# Fitting an antibody to a DUF2533 protein

A phenylalanine stands out on one helix of our target, a DUF2533 domain-containing protein from Bacillales, its greasy ring set among charged neighbors. The site continues through a short loop to a helical patch bearing histidine and tyrosine. Our binder is an antibody Fv. All structures here are predicted, and every outcome is computed from them rather than measured.

The target: MRILPTVYKAKSEIARLEKYVFLAESYGEQTLEKQIIKHYAYIGSISKTVAHLNEKRANEGLAPIELSYAKEVIQSKPADALHRMVRTRYRQKMRHLQY

The starting design: VH: EVHLQQSGPELVKPGASVKMSCKTSGYTFTKYNMHWMKQSHGKSLEWIGGILPSFSLTTYNQKFKVRATLTVGRSSSTAYMDLRSLTSEDSAVYYCVRIASSEHVIEDVWGAGTTVTVSS VL: DIVLTQSPGSLTVSLGQRATISCRASESVLFYGINELHWYQQKPGQSPKLLIYRGSNLEFGIPARFNGSGSGTDFALTINPVEADDVATYFCQQDTNSPWTFGGGTKLEIK

Backbone model:
């Protein structure tokens, strides 16, 4: 795990995580884009999110979504607070994967 | 003991607004989400929305989003719902509900409800 | 929105008999291995009370004669044996997806 933060930084992170949980648990799935955002928040992997959604879509007779499309959705201009939070986490994860 | 004290009944005319309250006691108000439910006479319940009191962060059922506003008074440990542009279809009992959900358990505490009657 | 359809709309049973109430969801309420389907009891003039959460878990203080079963889209609440105190309306509710929705209710009466 990362270096243990100072106490005030830890309190800020706790507050941010409380918002995150509230937003995710109350997030609607009315559009494909919202489905991608919500399930990425729960799974933490875009490829696994796409696999999960494509299993559901196959059962409903819908065409599968591409991994590239899901990445595009996550990185697009945030439509709401949850979208912004998961985009930030995605970008932070990508930076940690670089040499 | 956790207790949710809701404000008294309201009799209003069509087009009016009502603001109802839910005063809490027996727990740390900012630690738990508060939700609001509507129940028309003899019918099922509808979820209106919820609020995270520490940040006044709200979420709404889209059906109610235009006319309902959820707020809190943190110093008074009280949740509020303002419902505007009332019609006869808004005549109902409105409940505040503290819902605590974890991986292992769900706990809820309901207020007794506020009855709103919109004269037709 | 996920539509919850309860059946029957009303049910009359004798004391000591078994009552079974069904709830069918228009979409699966199984969310990451957890059925986010709950059962509430509402006695006349009272607020709803949570009986069973997540399909089959009995809320603290609820008698063991209440039992929840099912998964995915098909759920049942069973009361066995039915006692006089059980006269109420019963609702299923899901919070798998926003907006949270309730079933239409099943009114239980004793003959």

Antibody residues carry H: or L: for the heavy or light chain, numbered sequentially along each, while target residues have no prefix. Each mutant is built on and compared with the baseline, the best design so far.

## The helix bearing Phe22 and Glu25

We begin with H:Ser101 to Arg and L:Trp100 to Phe. The serine has no consistent target contact, and the tryptophan grazes Glu25. The resulting antibody is predicted to bind more tightly and becomes the baseline. Both new residues brush Glu25, and the phenylalanine also reaches Ser26. A positive charge near glutamate or a better-fitting ring could help, but such faint contacts cannot settle which.

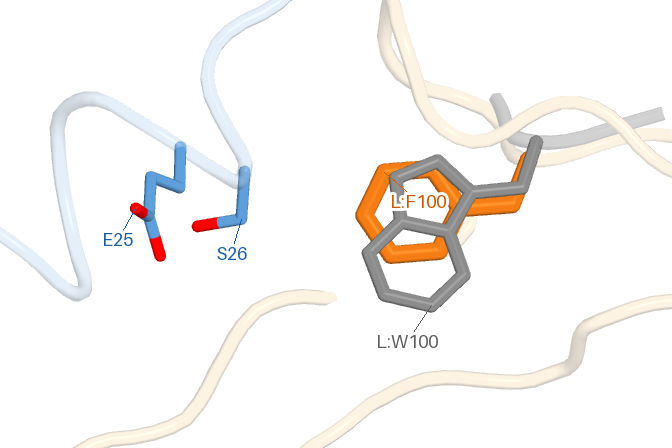
L:Trp100 to Phe beside Glu25 and Ser26, with the old side chain gray, the new one orange and target residues blue. Dashes in these pictures mark polar contacts in a single prediction; some don't hold up in repeat predictions, and the text doesn't count them.

Next come H:Leu57 to Thr and H:Arg101 to Ile. The leucine rests against Lys19, Phe22 and Leu23, and the arginine skims Glu25. The modelled hold loosens, so the baseline stays. Threonine loses Lys19, although H:Leu52 picks it up, and isoleucine still skims Glu25. The cost may come from a polar group on a greasy surface or from the missing charge.

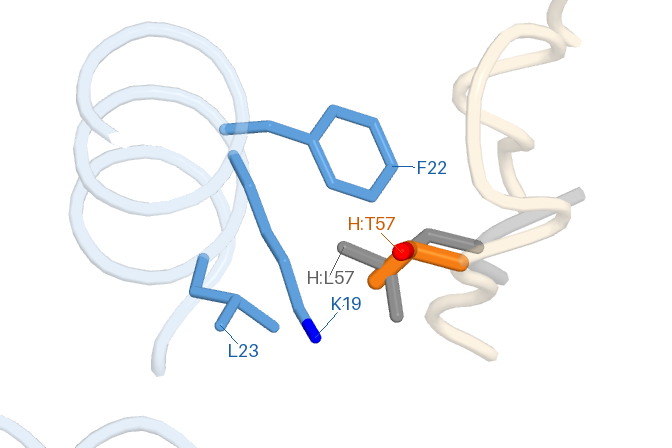
H:Leu57 to Thr with Lys19, Phe22 and Leu23.

## The Glu29 loop and the His39 patch

L:Glu36 to Leu is paired with L:Asn97 to Ser. The glutamate has no stable contact, while the asparagine lies against Glu29 and hydrogen-bonds to its backbone. Predicted affinity increases, and both changes are kept. Serine preserves the bond with less bulk, and leucine stays clear of the target. Shedding a negative charge might suit this glutamate-rich site, but the contacts show no obvious gain.

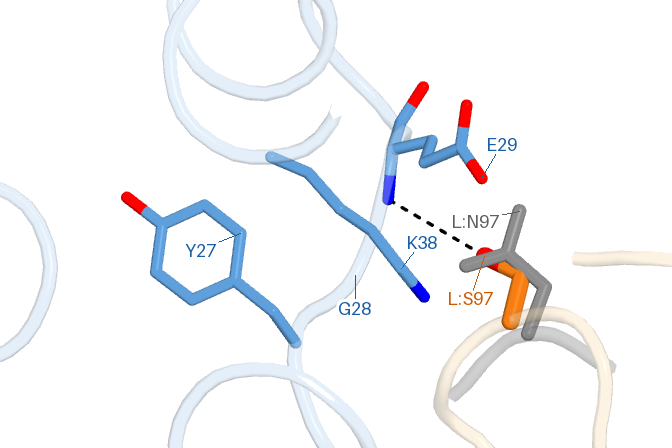
L:Asn97 to Ser with Tyr27, Gly28, Glu29 and Lys38.

Now take H:Val105 to Tyr with L:Tyr32 to His. The valine does not engage the target, whereas the tyrosine hydrogen-bonds to His39 and presses against His39, Tyr42 and Ile43. The computed verdict is neutral, and neither is adopted. Histidine retains those contacts and adds His52, while H:Tyr105 finds no partner. One polar ring seems able to replace another here.

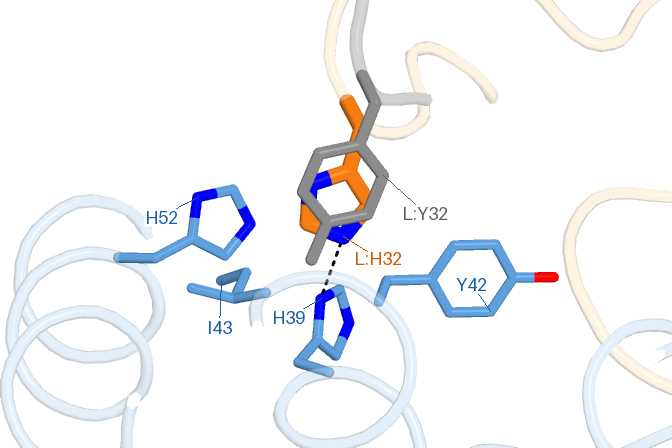
L:Tyr32 to His with His39, Tyr42, Ile43 and His52.

The next mutant combines H:Gly50 to Tyr and L:Phe31 to Tyr. The glycine lightly touches Phe22, and the phenylalanine nestles against Lys38, His39 and Tyr42. This design is expected to bind far more loosely and is dropped. With no reliable pose, we have no new contacts to read. A ring in place of glycine could crowd Phe22, though the extra hydroxyl at L:31 might also fit poorly.

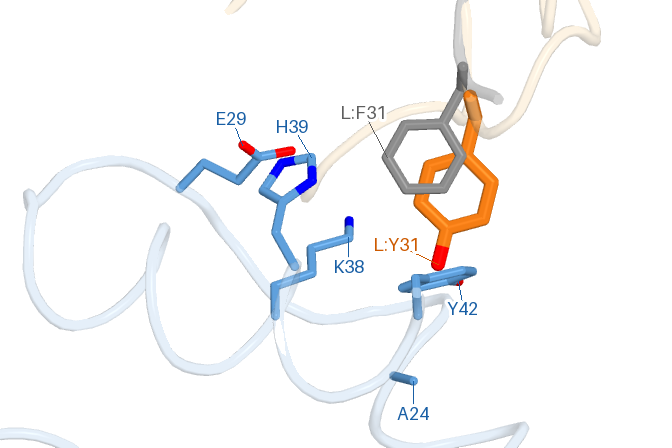
L:Phe31 to Tyr overlaid on the baseline pose, with Ala24, Glu29, Lys38, His39 and Tyr42.

H:Ile51 to Val comes with L:Phe100 to Ile. The original isoleucine grazes Phe22, and the phenylalanine now leans on Ser26. The predicted grip is looser, so we keep the baseline. Valine still grazes Phe22, but L:Ile100 falls out of contact. H:Leu57 also loses Leu23, and L:Thr96 loses a backbone hydrogen bond to Lys38. Perhaps a branched side chain cannot fill the ring's space, letting the interface shift.

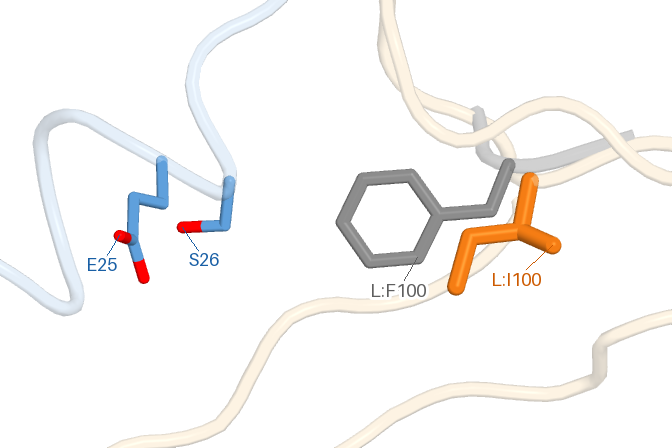
L:Phe100 to Ile with Glu25 and Ser26.

Consider H:Thr58 to Tyr and L:Phe31 to Ala. The threonine is at the fringe of Phe22, while the phenylalanine covers Lys38, His39 and Tyr42. Modelled affinity decreases sharply, and the pair is discarded. H:Tyr58 remains marginal, but alanine loses hold of the patch altogether. That lost packing is the likelier cause, since a methyl group cannot cover what a ring does.

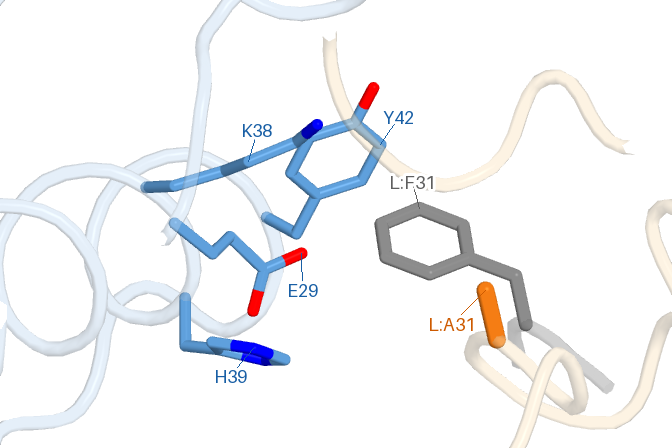
L:Phe31 to Ala with Glu29, Lys38, His39 and Tyr42.

## Phe22 and the backbone beyond it

Here the changes are H:Asn33 to Pro and H:Leu57 to Ala. Both old residues lie against Phe22, and the leucine also meets Lys19 and Leu23. The prediction finds the pair beneficial, making this the baseline. Proline and alanine both keep Phe22, and alanine retains Lys19 while releasing Leu23. H:Leu52 gains Lys19, H:Phe55 gains Arg16, and H:Thr59 forms a hydrogen bond to Ser26. Compact nonpolar side chains may let the heavy chain settle closer.

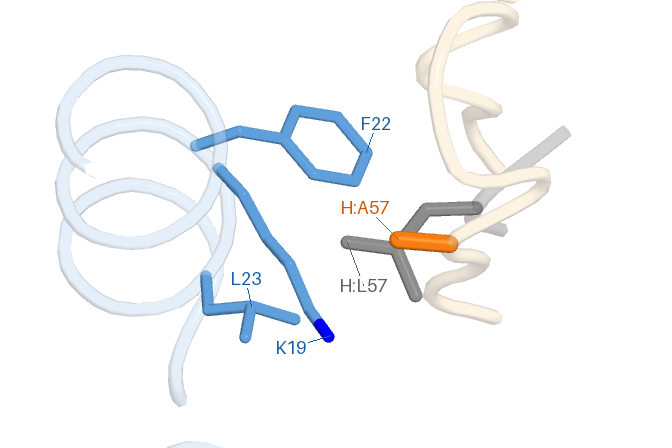
H:Leu57 to Ala with Lys19, Phe22 and Leu23.

We then try H:Phe55 to Ser and L:Ser98 to Gly. The phenylalanine contacts Ala15, Arg16 and Lys19. The serine sits against Ser26 and Tyr27, hydrogen-bonding to their backbones and, through its own backbone, to Gln30. The result is a tighter predicted binder, and both changes carry forward. H:Ser55 merely brushes Lys19, so the ring appears dispensable. Glycine bonds backbone to backbone with Ser26 and Tyr27 and keeps Gln30, which gains a hydrogen bond from L:Asp1. Glycine's flexibility may let the two loops meet more snugly.

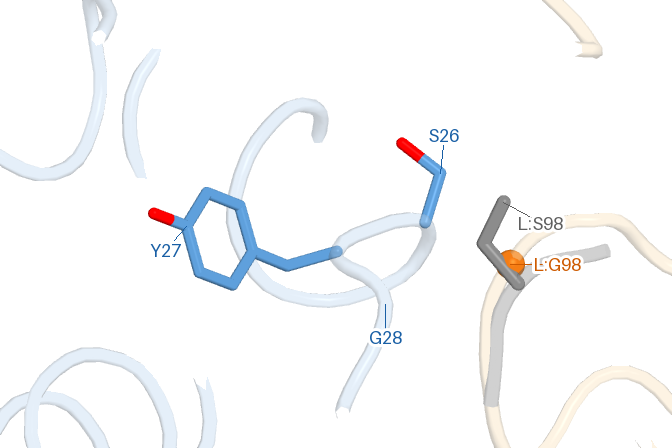
L:Ser98 to Gly with Ser26, Tyr27 and Gly28.

H:Gly50 to Trp is tested alongside H:Ser54 to Gly. The old residues make only glancing contact, with Phe22 and Glu18 respectively. The computed hold is much looser, and the baseline stands. No trustworthy pose emerges. As with tyrosine earlier, a large ring at H:50 may simply have no room.

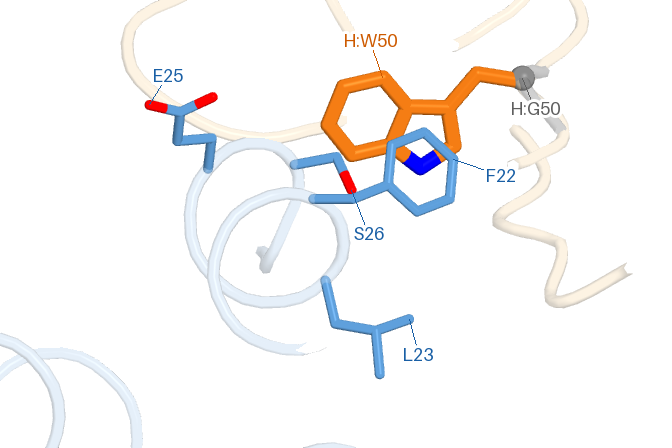
H:Gly50 to Trp overlaid on the baseline pose, with Phe22, Leu23, Glu25 and Ser26.

## The edge along CDR-L3

Another mutant carries L:Val29 to Leu and L:Thr96 to Ala. The valine has no lasting contact, and the threonine's backbone hydrogen-bonds to Lys38. Predicted affinity is maintained, leaving the baseline unchanged. Leucine makes no contact either, and alanine keeps the bond, which needs no particular side chain. L:Gly98 loses its bond to Ser26 at no evident net cost.

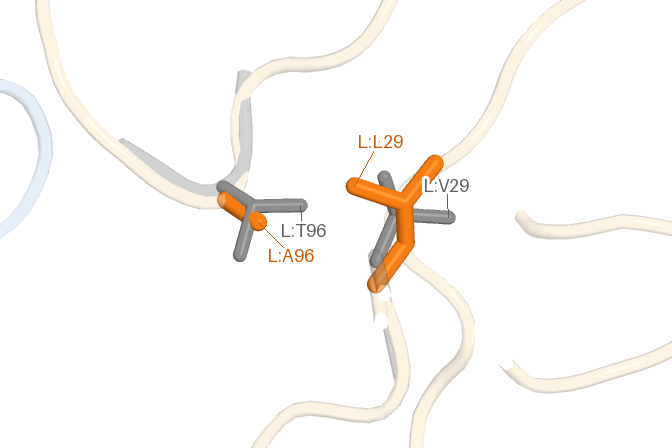
L:Thr96 to Ala and L:Val29 to Leu, with no target residue near enough to draw.

H:Ser54 to Gly returns, now with L:Ser97 to Glu. The heavy-chain serine grazes Glu18, and the light-chain serine bonds to the backbone of Glu29. The modelled effect is inconsequential, and neither is kept. Glycine drops its faint contact. Glutamate gives up the hydrogen bond and lies against Glu29, where added packing may offset the like charges. Tolerance of H:Gly54 here points to tryptophan as the trouble in their earlier pairing.

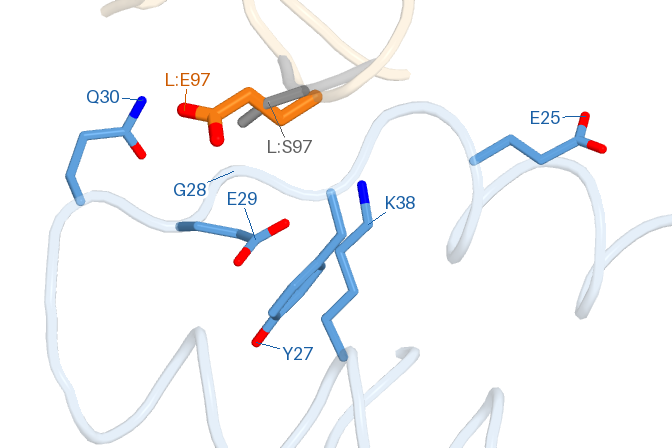
L:Ser97 to Glu with Glu25, Tyr27, Gly28, Glu29, Gln30 and Lys38.

## Around Phe22 and His39

Next are H:Gly50 to Asn and H:Arg101 to Asn, replacing residues that just reach Phe22 and Glu25 respectively. This antibody is predicted to bind far more loosely and is set aside. Its placement is too uncertain to interpret. Every replacement of H:Gly50 has gone this way, suggesting that even a modest side chain crowds the spot, though losing arginine could contribute.

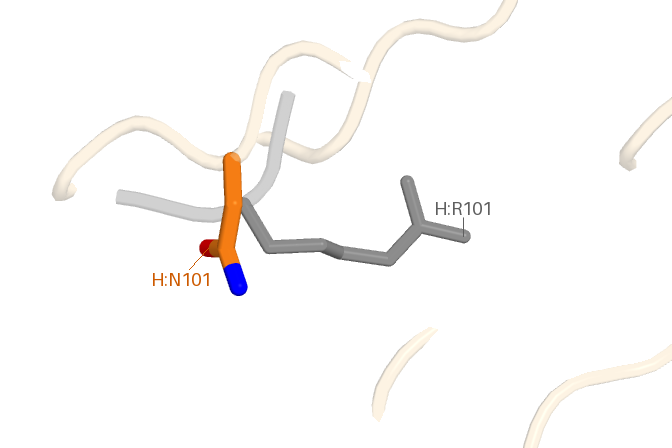
H:Arg101 to Asn overlaid on the baseline pose, with no target residue near enough to draw.

H:Leu52 to Asp joins L:Phe100 to Ile. The leucine spans Glu18, Lys19 and Phe22, and the phenylalanine rests on Glu25 and Ser26. The expected grip is much weaker, so the baseline remains. There is no credible pose, whereas the earlier L:Ile100 mutant kept one. Aspartate plausibly adds to the damage by putting a negative charge against Phe22 and near Glu18.

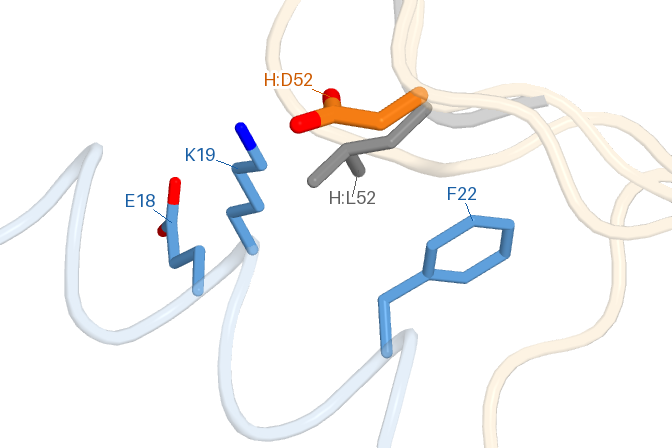
H:Leu52 to Asp overlaid on the baseline pose, with Glu18, Lys19 and Phe22.

We revisit L:Tyr32 to His, together with L:Pro99 to Ala. The tyrosine bonds to His39 and contacts Tyr42, Ile43 and His52, while the proline skims Gln30. Computed affinity falls steeply, and both are rejected. The antibody finds no dependable position. Since histidine was tolerated on an earlier baseline, suspicion falls on losing the proline, whose rigidity may shape CDR-L3 beside the flexible L:Gly98.

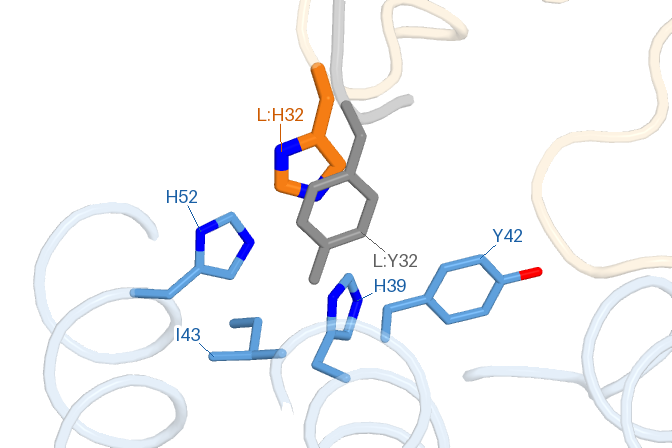
L:Tyr32 to His overlaid on the baseline pose, with His39, Tyr42, Ile43 and His52.

H:Pro33 to Arg is combined with L:Phe100 to Leu. The proline sits against Phe22, and the phenylalanine against Glu25 and Ser26. The predicted verdict is strongly detrimental, and the baseline holds. Without a convincing pose we can only infer that long, charged arginine suits Phe22 poorly, or that leucine cannot replace the flat ring.

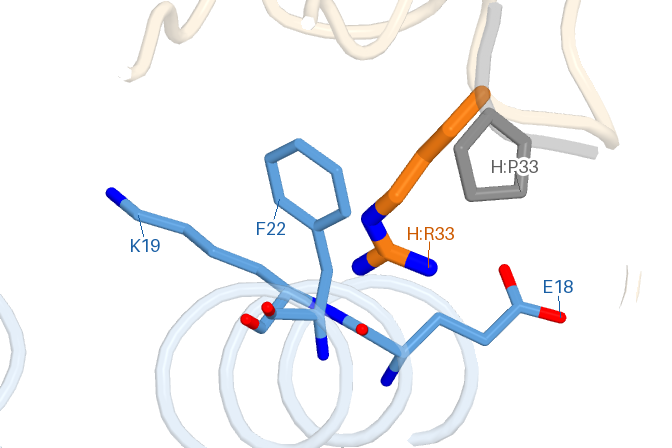
H:Pro33 to Arg overlaid on the baseline pose, with Glu18, Lys19 and Phe22.

## The whole interface

The best design is the baseline reached with H:Phe55 to Ser and L:Ser98 to Gly. It also carries H:Pro33, H:Ala57, H:Arg101, L:Leu36, L:Ser97 and L:Phe100. It has a confidently modelled interface and is predicted to bind far better than the start.

Its sequence: VH: EVHLQQSGPELVKPGASVKMSCKTSGYTFTKYPMHWMKQSHGKSLEWIGGILPSSSATTYNQKFKVRATLTVGRSSSTAYMDLRSLTSEDSAVYYCVRIARSEHVIEDVWGAGTTVTVSS VL: DIVLTQSPGSLTVSLGQRATISCRASESVLFYGINLLHWYQQKPGQSPKLLIYRGSNLEFGIPARFNGSGSGTDFALTINPVEADDVATYFCQQDTSGPFTFGGGTKLEIK

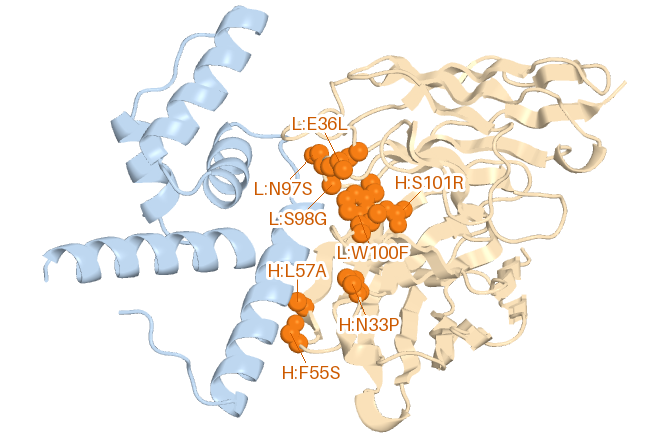
The final complex, with the target pale blue, the antibody pale orange and side chains that differ from the start as orange spheres.

Because the changes came in pairs, preferences at single positions remain inferences. Around Phe22, the predictions favor a close, largely nonpolar fit: proline at H:33, leucine at H:52, alanine at H:57 and no side chain at H:50, with H:Thr59 bonding to Ser26. Near Glu25 they favor phenylalanine at L:100 and possibly arginine at H:101.

From Ser26 to Gln30, the models favor hydrogen bonds involving backbone, with small residues at L:97 and L:98 and proline kept at L:99. The His39 and Tyr42 patch appears to want phenylalanine at L:31 and a hydrogen-bonding ring at L:32, where tyrosine is the safer choice.

The predictions argue against filling the space at H:50, placing charges against Phe22, stripping the ring from L:31, or trading L:Phe100 for a branched aliphatic side chain.